Residue swaps in a minibinder against ribosome-binding factor A

The target is ribosome-binding factor A from Pseudomonadota, a bacterial protein that helps the small ribosomal subunit mature.

Target sequence: MVSKKKSKKAGMTKRQLRVGELIRGALVDVLSKNSLHDPIFEEVSITVCEVRPTPDLRVARVFVLPLGGGQEEDVIEALTRASLYLRSEVTKLIRLKFSPELRFELDHTFEYAKRIDNLLEDVLISERKTDQQT

The starting binder is a helical design of 78 residues: DRARRYVRELRRFTRRAIRLGEEAAERPGDPEVLREVDRLAAELRELRERVAAELGEPGREALEFLEDFVEYARRRLQ

Predicted complex (target, then binder):
Amino acid sequence: MVSKKKSKKAGMTKRQLRVGELIRGALVDVLSKNSLHDPIFEEVSITVCEVRPTPDLRVARVFVLPLGGGQEEDVIEALTRASLYLRSEVTKLIRLKFSPELRFELDHTFEYAKRIDNLLEDVLISERKTDQQT
Amino acid sequence: DRARRYVRELRRFTRRAIRLGEEAAERPGDPEVLREVDRLAAELRELRERVAAELGEPGREALEFLEDFVEYARRRLQ
Repeated sequence: MVSKKKSKKAGMTKRQLRVGELIRGALVDVLSKNSLHDPIFEEVSITVCEVRPTPDLRVARVFVLPLGGGQEEDVIEALTRASLYLRSEVTKLIRLKFSPELRFELDHTFEYAKRIDNLLEDVLISERKTDQQT
Repeated sequence: DRARRYVRELRRFTRRAIRLGEEAAERPGDPEVLREVDRLAAELRELRERVAAELGEPGREALEFLEDFVEYARRRLQ
């Protein structure tokens, strides 16, 4: 069927968007219960920033932000090790007939913003020393 | 003083890039969000020469990271 329901909006369908939001909310709930046994989850608070399912809903990219800095890759590895458990818990909460495989990725927004802000602060320090000459 | 104005402008661009990333998450693949990302990239490119002259090496590095950040946001929109 050549669907003229192609509203030309996002690359994702309304079903993908709804499923992504459901998974994000479920992941937030599961992670908040502190049911994972890896100690890194007690050391680092995790924000689930975005969930992007594929069109066939077999895979969902999960973008996360560990708060506090450091250990970002360890958090991704721990989430990946727990992915089957997390998938199972998400499936229970959102009651889908199928559940996507969860692939966790780091949200780099915080890292970029932090590095930029640090560099700009260095500029202001340098300006104070140079400003007396201009 | 010119340096402080450029720092404020770069901080505004950083906040704007963060907001665009959030909009991209809410409206994936929206052509208008993509156009705003492209516009931000063009504005940063135009500012590049002035930043390098006024802010020195730390300012140039900050601009380069901000340009990388905008490109990261674009790739994520795919």

The site runs along a target helix from H108 to E127, where nonpolar I116, L119, L120 and V123 lie among charged residues. It extends to strand residues E50 and R52 and to an N-terminal stretch around M12. All structures here are modeled, so every effect on binding is a prediction rather than a measurement. Each round alters the template, meaning the best design so far, and is compared with it.

1. The first swap is V to F at position 7, in the binder's first helix, where valine rests against target L120, V123 and L124. The result is a predicted loss, and the template stays. No reliable bound arrangement emerges, possibly because a phenyl ring is too bulky for the space among these three side chains.

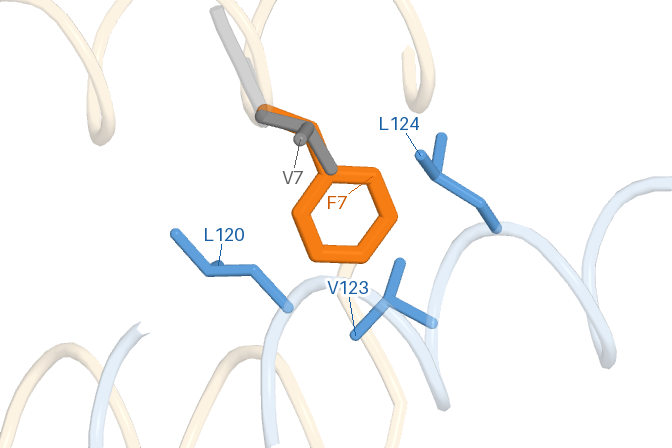
V to F at position 7 beside target L120, V123 and L124, with the old side chain gray, the new one orange and target residues blue. Only one of the repeated predictions is pictured each time, with dashes for its possible hydrogen bonds; some don't hold up in repeat predictions, and the text doesn't count them.

2. In the second helix, the swap is L to A at position 55, whose leucine only grazes target V123. The variant scores level with the template and is not kept. Alanine makes no lasting contact, while binder Y6 and P58 now meet V123, which may make up for the small surface removed.

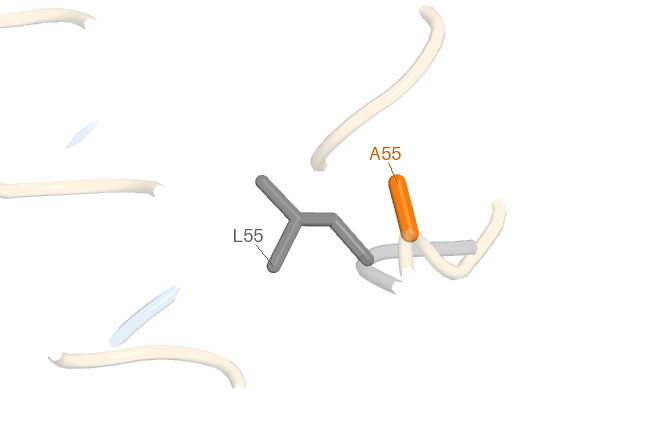
L to A at position 55, with no target residue near enough to draw.

3. This round tries G to S at position 21, a first-helix residue with no stable target contact. It scores above the template and replaces it. Serine lies against target T109 and hydrogen bonds to it, and binder Y6 and P58 pick up target V123. A small hydroxyl group suits a threonine neighbor, and serine may also steady the helix better than glycine.

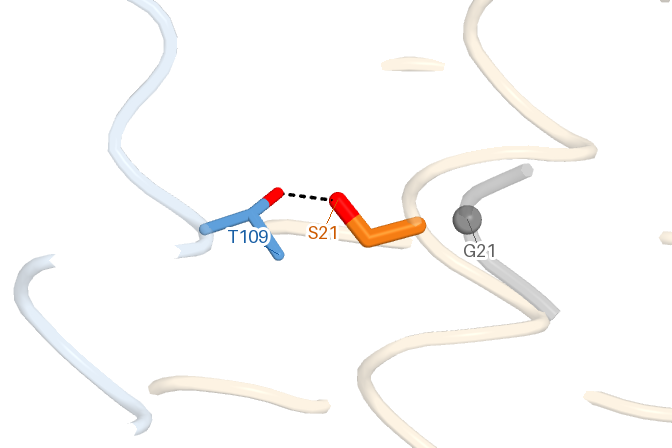
G to S at position 21, with target T109.

4. Next comes I to S at position 18, where the first-helix isoleucine leans on target A113. The prediction is essentially unchanged, and isoleucine stays. Serine only brushes target T109 and A113, and a few contacts elsewhere lapse, including binder A25 with target E50. The packing on A113 apparently contributes little.

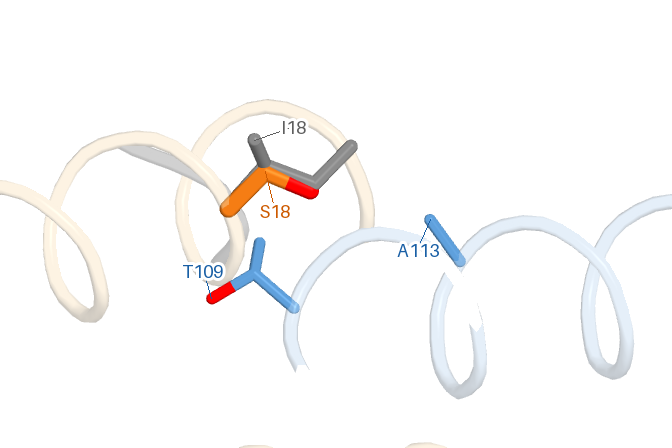
I to S at position 18, with target T109 and A113.

5. The third helix receives Y to I at position 72. Tyrosine lies against target H108 and Y112 and hydrogen bonds to the H108 backbone. A large predicted loss follows, so the template is retained. The variant cannot be placed on the target with confidence, probably because isoleucine offers neither the flat ring nor the hydroxyl.

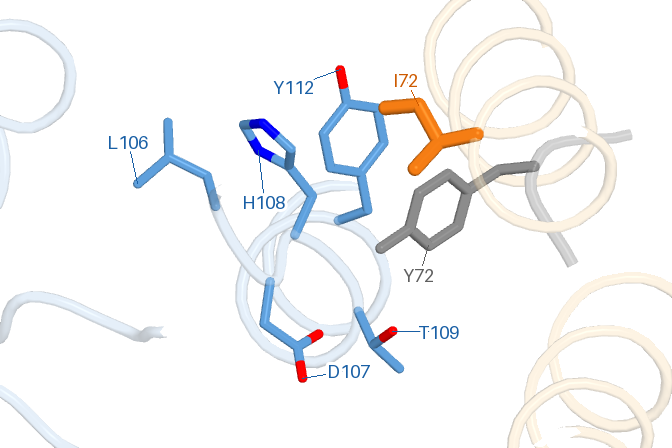
Y to I at position 72, with target L106, D107, H108, T109 and Y112.

6. In the loop after the first helix, the swap is R to K at position 27, where arginine has no consistent target partner. The variant scores about the same and is set aside. Lysine just reaches target A10, and exchanging one positive side chain for another at the interface's edge seems to matter little.

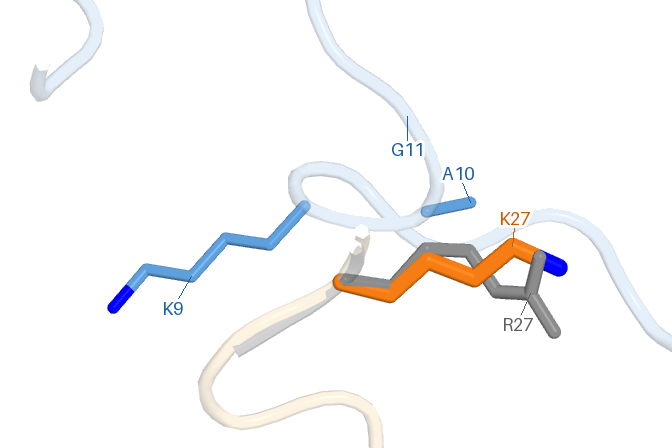
R to K at position 27, with target K9, A10 and G11.

7. The third helix takes three swaps: E to Y at position 61, F to L at position 69 and R to H at position 76. Binder E61 forms a salt bridge with target R115 and touches L119, while F69 sits against target T109, Y112 and I116. Binder R76 pairs with target D107, hydrogen bonds to T109 and makes a backbone hydrogen bond with R52. The combination scores far below the template and is discarded. Its placement on the target is uncertain. Removing two charge pairs and an aromatic ring is plausibly costly, but this round cannot divide the cost among them.

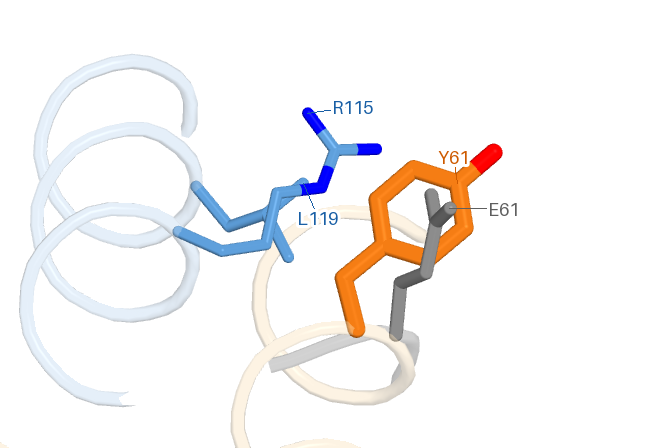
E to Y at position 61, with target R115 and L119.

8. Near the end of the third helix, the swap is L to E at position 77, which makes a backbone hydrogen bond with target R52. Neither a gain nor a loss is predicted, and leucine remains. Glutamate holds no lasting contact, so a negative charge here finds no partner in R52. Meanwhile, binder L55 takes over from Y6 and P58 against target V123.

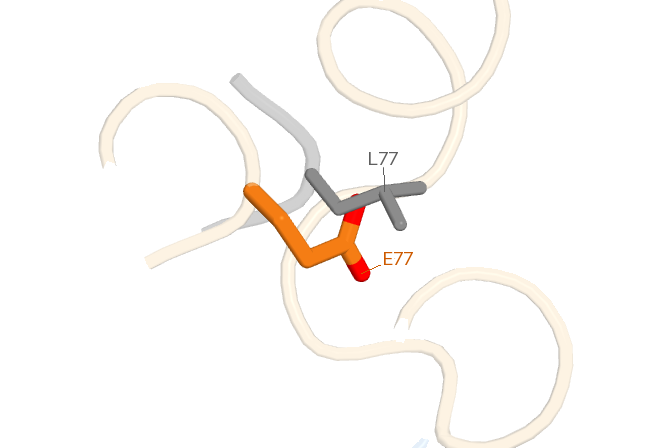
L to E at position 77, with no target residue near enough to draw.

9. This round combines P to E at position 28, P to I at position 31 and F to A at position 65. Binder P28, in the loop, touches target M12 and R52, and P31, in the second helix, touches target A10. Binder F65, in the third helix, covers target Y112, R115, I116 and L119. The predicted gain is large, and all three swaps enter the template. E28 now lies against target K14 and L17, I31 keeps the A10 contact, and A65 only skims phenylalanine's former partners. Binder G29 gains a backbone-to-backbone hydrogen bond with target M12. Removing the prolines may let the loop fit the target's N-terminal stretch, and alanine may ease crowding, but no swap can be credited alone.

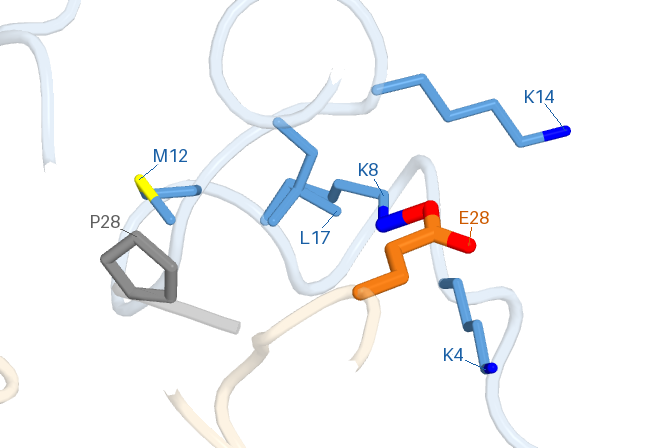
P to E at position 28, with target K4, K8, M12, K14 and L17.

10. The next swap is L to M at position 77, where leucine has its backbone hydrogen bond with target R52. Methionine scores above leucine and is carried forward. The same bond persists and no new contact appears, so the contacts leave this gain unexplained.

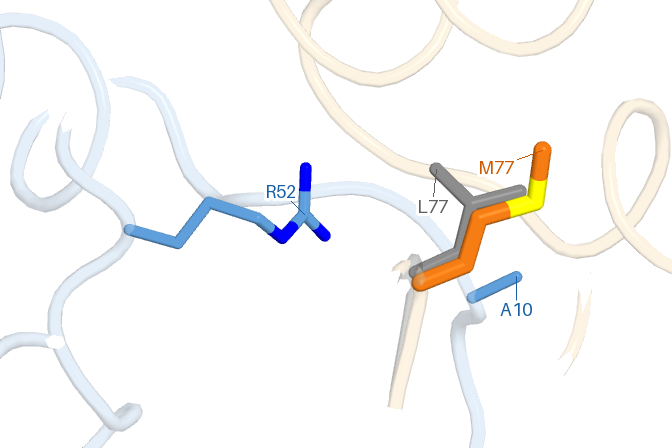
L to M at position 77, with target A10 and R52.

11. In the first helix, L to Y at position 10 replaces a leucine nestled against target L120. This variant falls far below the template and is dropped. Tyrosine still meets L120, and binder E32 and D68 reach target K8 and Y112. However, binder A25 leaves target E50, and E28 leaves target T13 and K14. The larger ring may nudge the binder enough to disturb its distant loop.

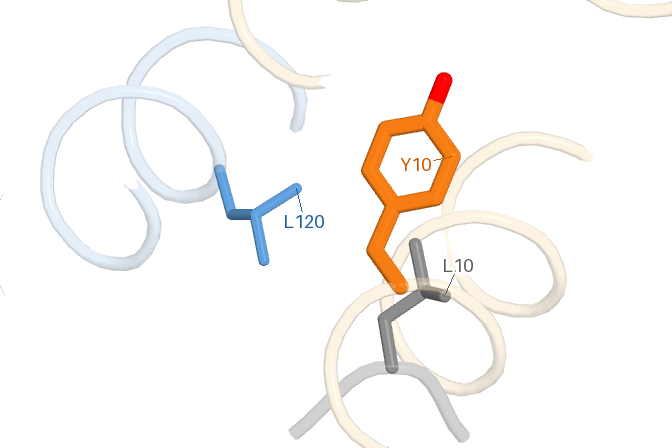
L to Y at position 10, with target L120.

12. This round joins I to S at position 18, E to R at position 26 and F to L at position 69. In the first helix, I18 and E26 lightly touch target A113 and L17, respectively, while F69 rests on target T109, Y112 and I116. The outcome is a large predicted loss, leaving the template in place. S18 brushes target T109 and A113, R26 meets target E50, and L69 keeps the same partners. The binder shifts, and A25 and E28 lose their contacts with target E50, T13 and K14. Since serine was neutral in round 4, the other two swaps are the likelier causes.

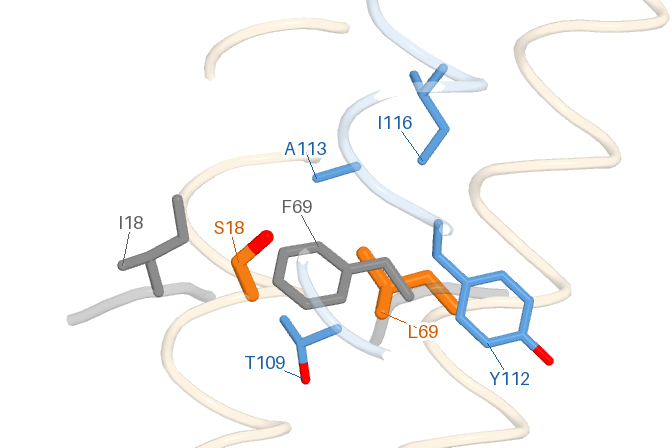
F to L at position 69 and I to S at position 18, with target T109, Y112, A113 and I116.

13. Now F to L at position 69 is made alone, changing the residue that sits on target T109, Y112 and I116. It scores far below the template, and phenylalanine stays. Leucine touches all three, yet the binder shifts. Its T14 and I18 gain contacts on the target helix, while A25 and E28 lose theirs. The ring's size and flat shape probably set how the binder seats.

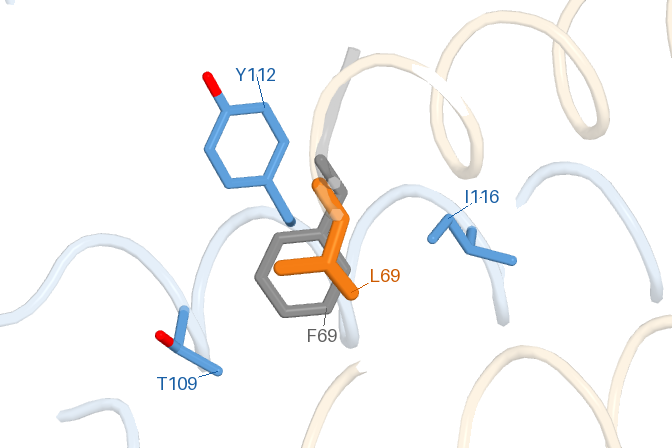
F to L at position 69, with target T109, Y112 and I116.

14. Also made alone is E to R at position 26, where glutamate grazes target L17. A large loss is predicted, and the swap is not adopted. Arginine reaches target E50, but binder E28 parts from target T13 and K14, and binder L34 from target A10. The charge reversal may suit the lysine-rich N-terminal stretch poorly or draw the loop out of position.

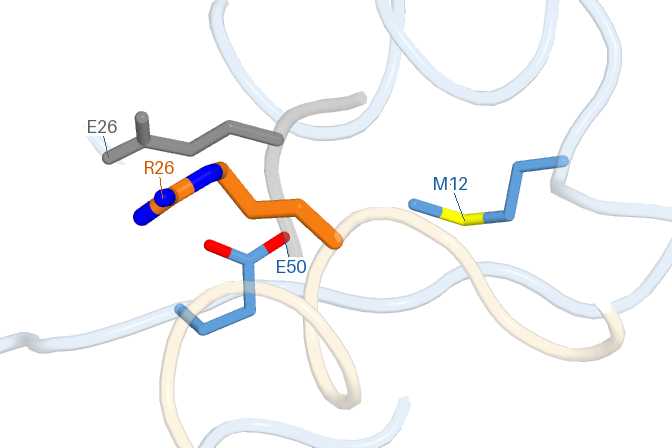
E to R at position 26, with target M12 and E50.

15. The swaps here are E to P at position 28, I to P at position 31 and M to A at position 77. Binder E28 touches target T13 and K14, I31 touches target K9, and M77 has the backbone bond with target R52. Together they score far below the template, which stands. P28 returns to target M12 and R52, P31 and A77 make no stable contact, and binder R76 loses its salt bridge with target E50. This fits a preference for no proline at 28 and 31, although the swap at 77 could share the cost.

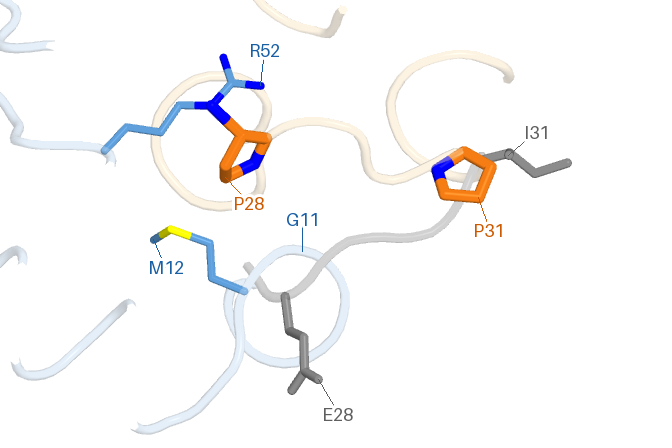
E to P at position 28 and I to P at position 31, with target G11, M12 and R52.

16. The third helix receives A to W at position 65, where alanine skims target Y112, R115, I116 and L119. The predicted loss is large, so alanine remains. Tryptophan presses on all four, but binder E28, L34 and P58 lose target K14, A10 and V123, respectively. Bulk here may improve local coverage at the expense of the overall fit.

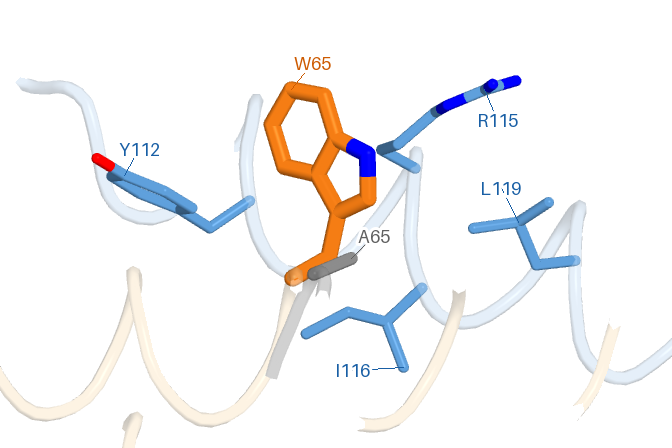
A to W at position 65, with target Y112, R115, I116 and L119.

The best design is the template from round 10, which scores far above the start and has a confidently modeled interface. It carries S21, E28, I31, A65 and M77, although the hydrogen bond from S21 to target T109 is absent from its final model.

Final sequence: DRARRYVRELRRFTRRAIRLSEEAAEREGDIEVLREVDRLAAELRELRERVAAELGEPGREALEALEDFVEYARRRMQ

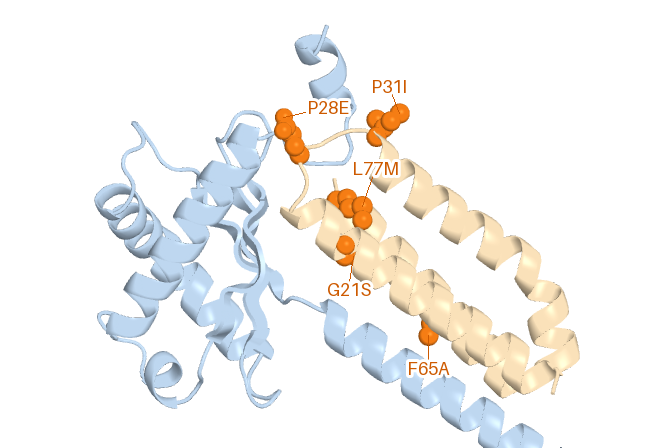
The final complex, with the target pale blue, the binder pale orange and side chains that differ from the start as orange spheres.

Along the target helix, the predictions favor modest aliphatic side chains at binder positions 7 and 10, facing target L120 and its neighbors. They favor phenylalanine at 69 and tyrosine at 72 against the target's H108 to I116 segment, with a small residue at 65. In the final model, binder R11 pairs with target D117 and E121, and binder R76 with target E50 and D107, though neither arginine is tested alone.

Toward the target's N-terminal stretch, the predictions favor glutamate at 26 and, as a set with A65, glutamate at 28 and isoleucine at 31. Serine at 21 and methionine at 77 each bring a predicted gain, while positions 18, 27 and 55 tolerate the swaps tried. They disfavor aromatic bulk at 7, 10 and 65, aliphatic replacements at 69 and 72, arginine at 26 and probably prolines at 28 and 31.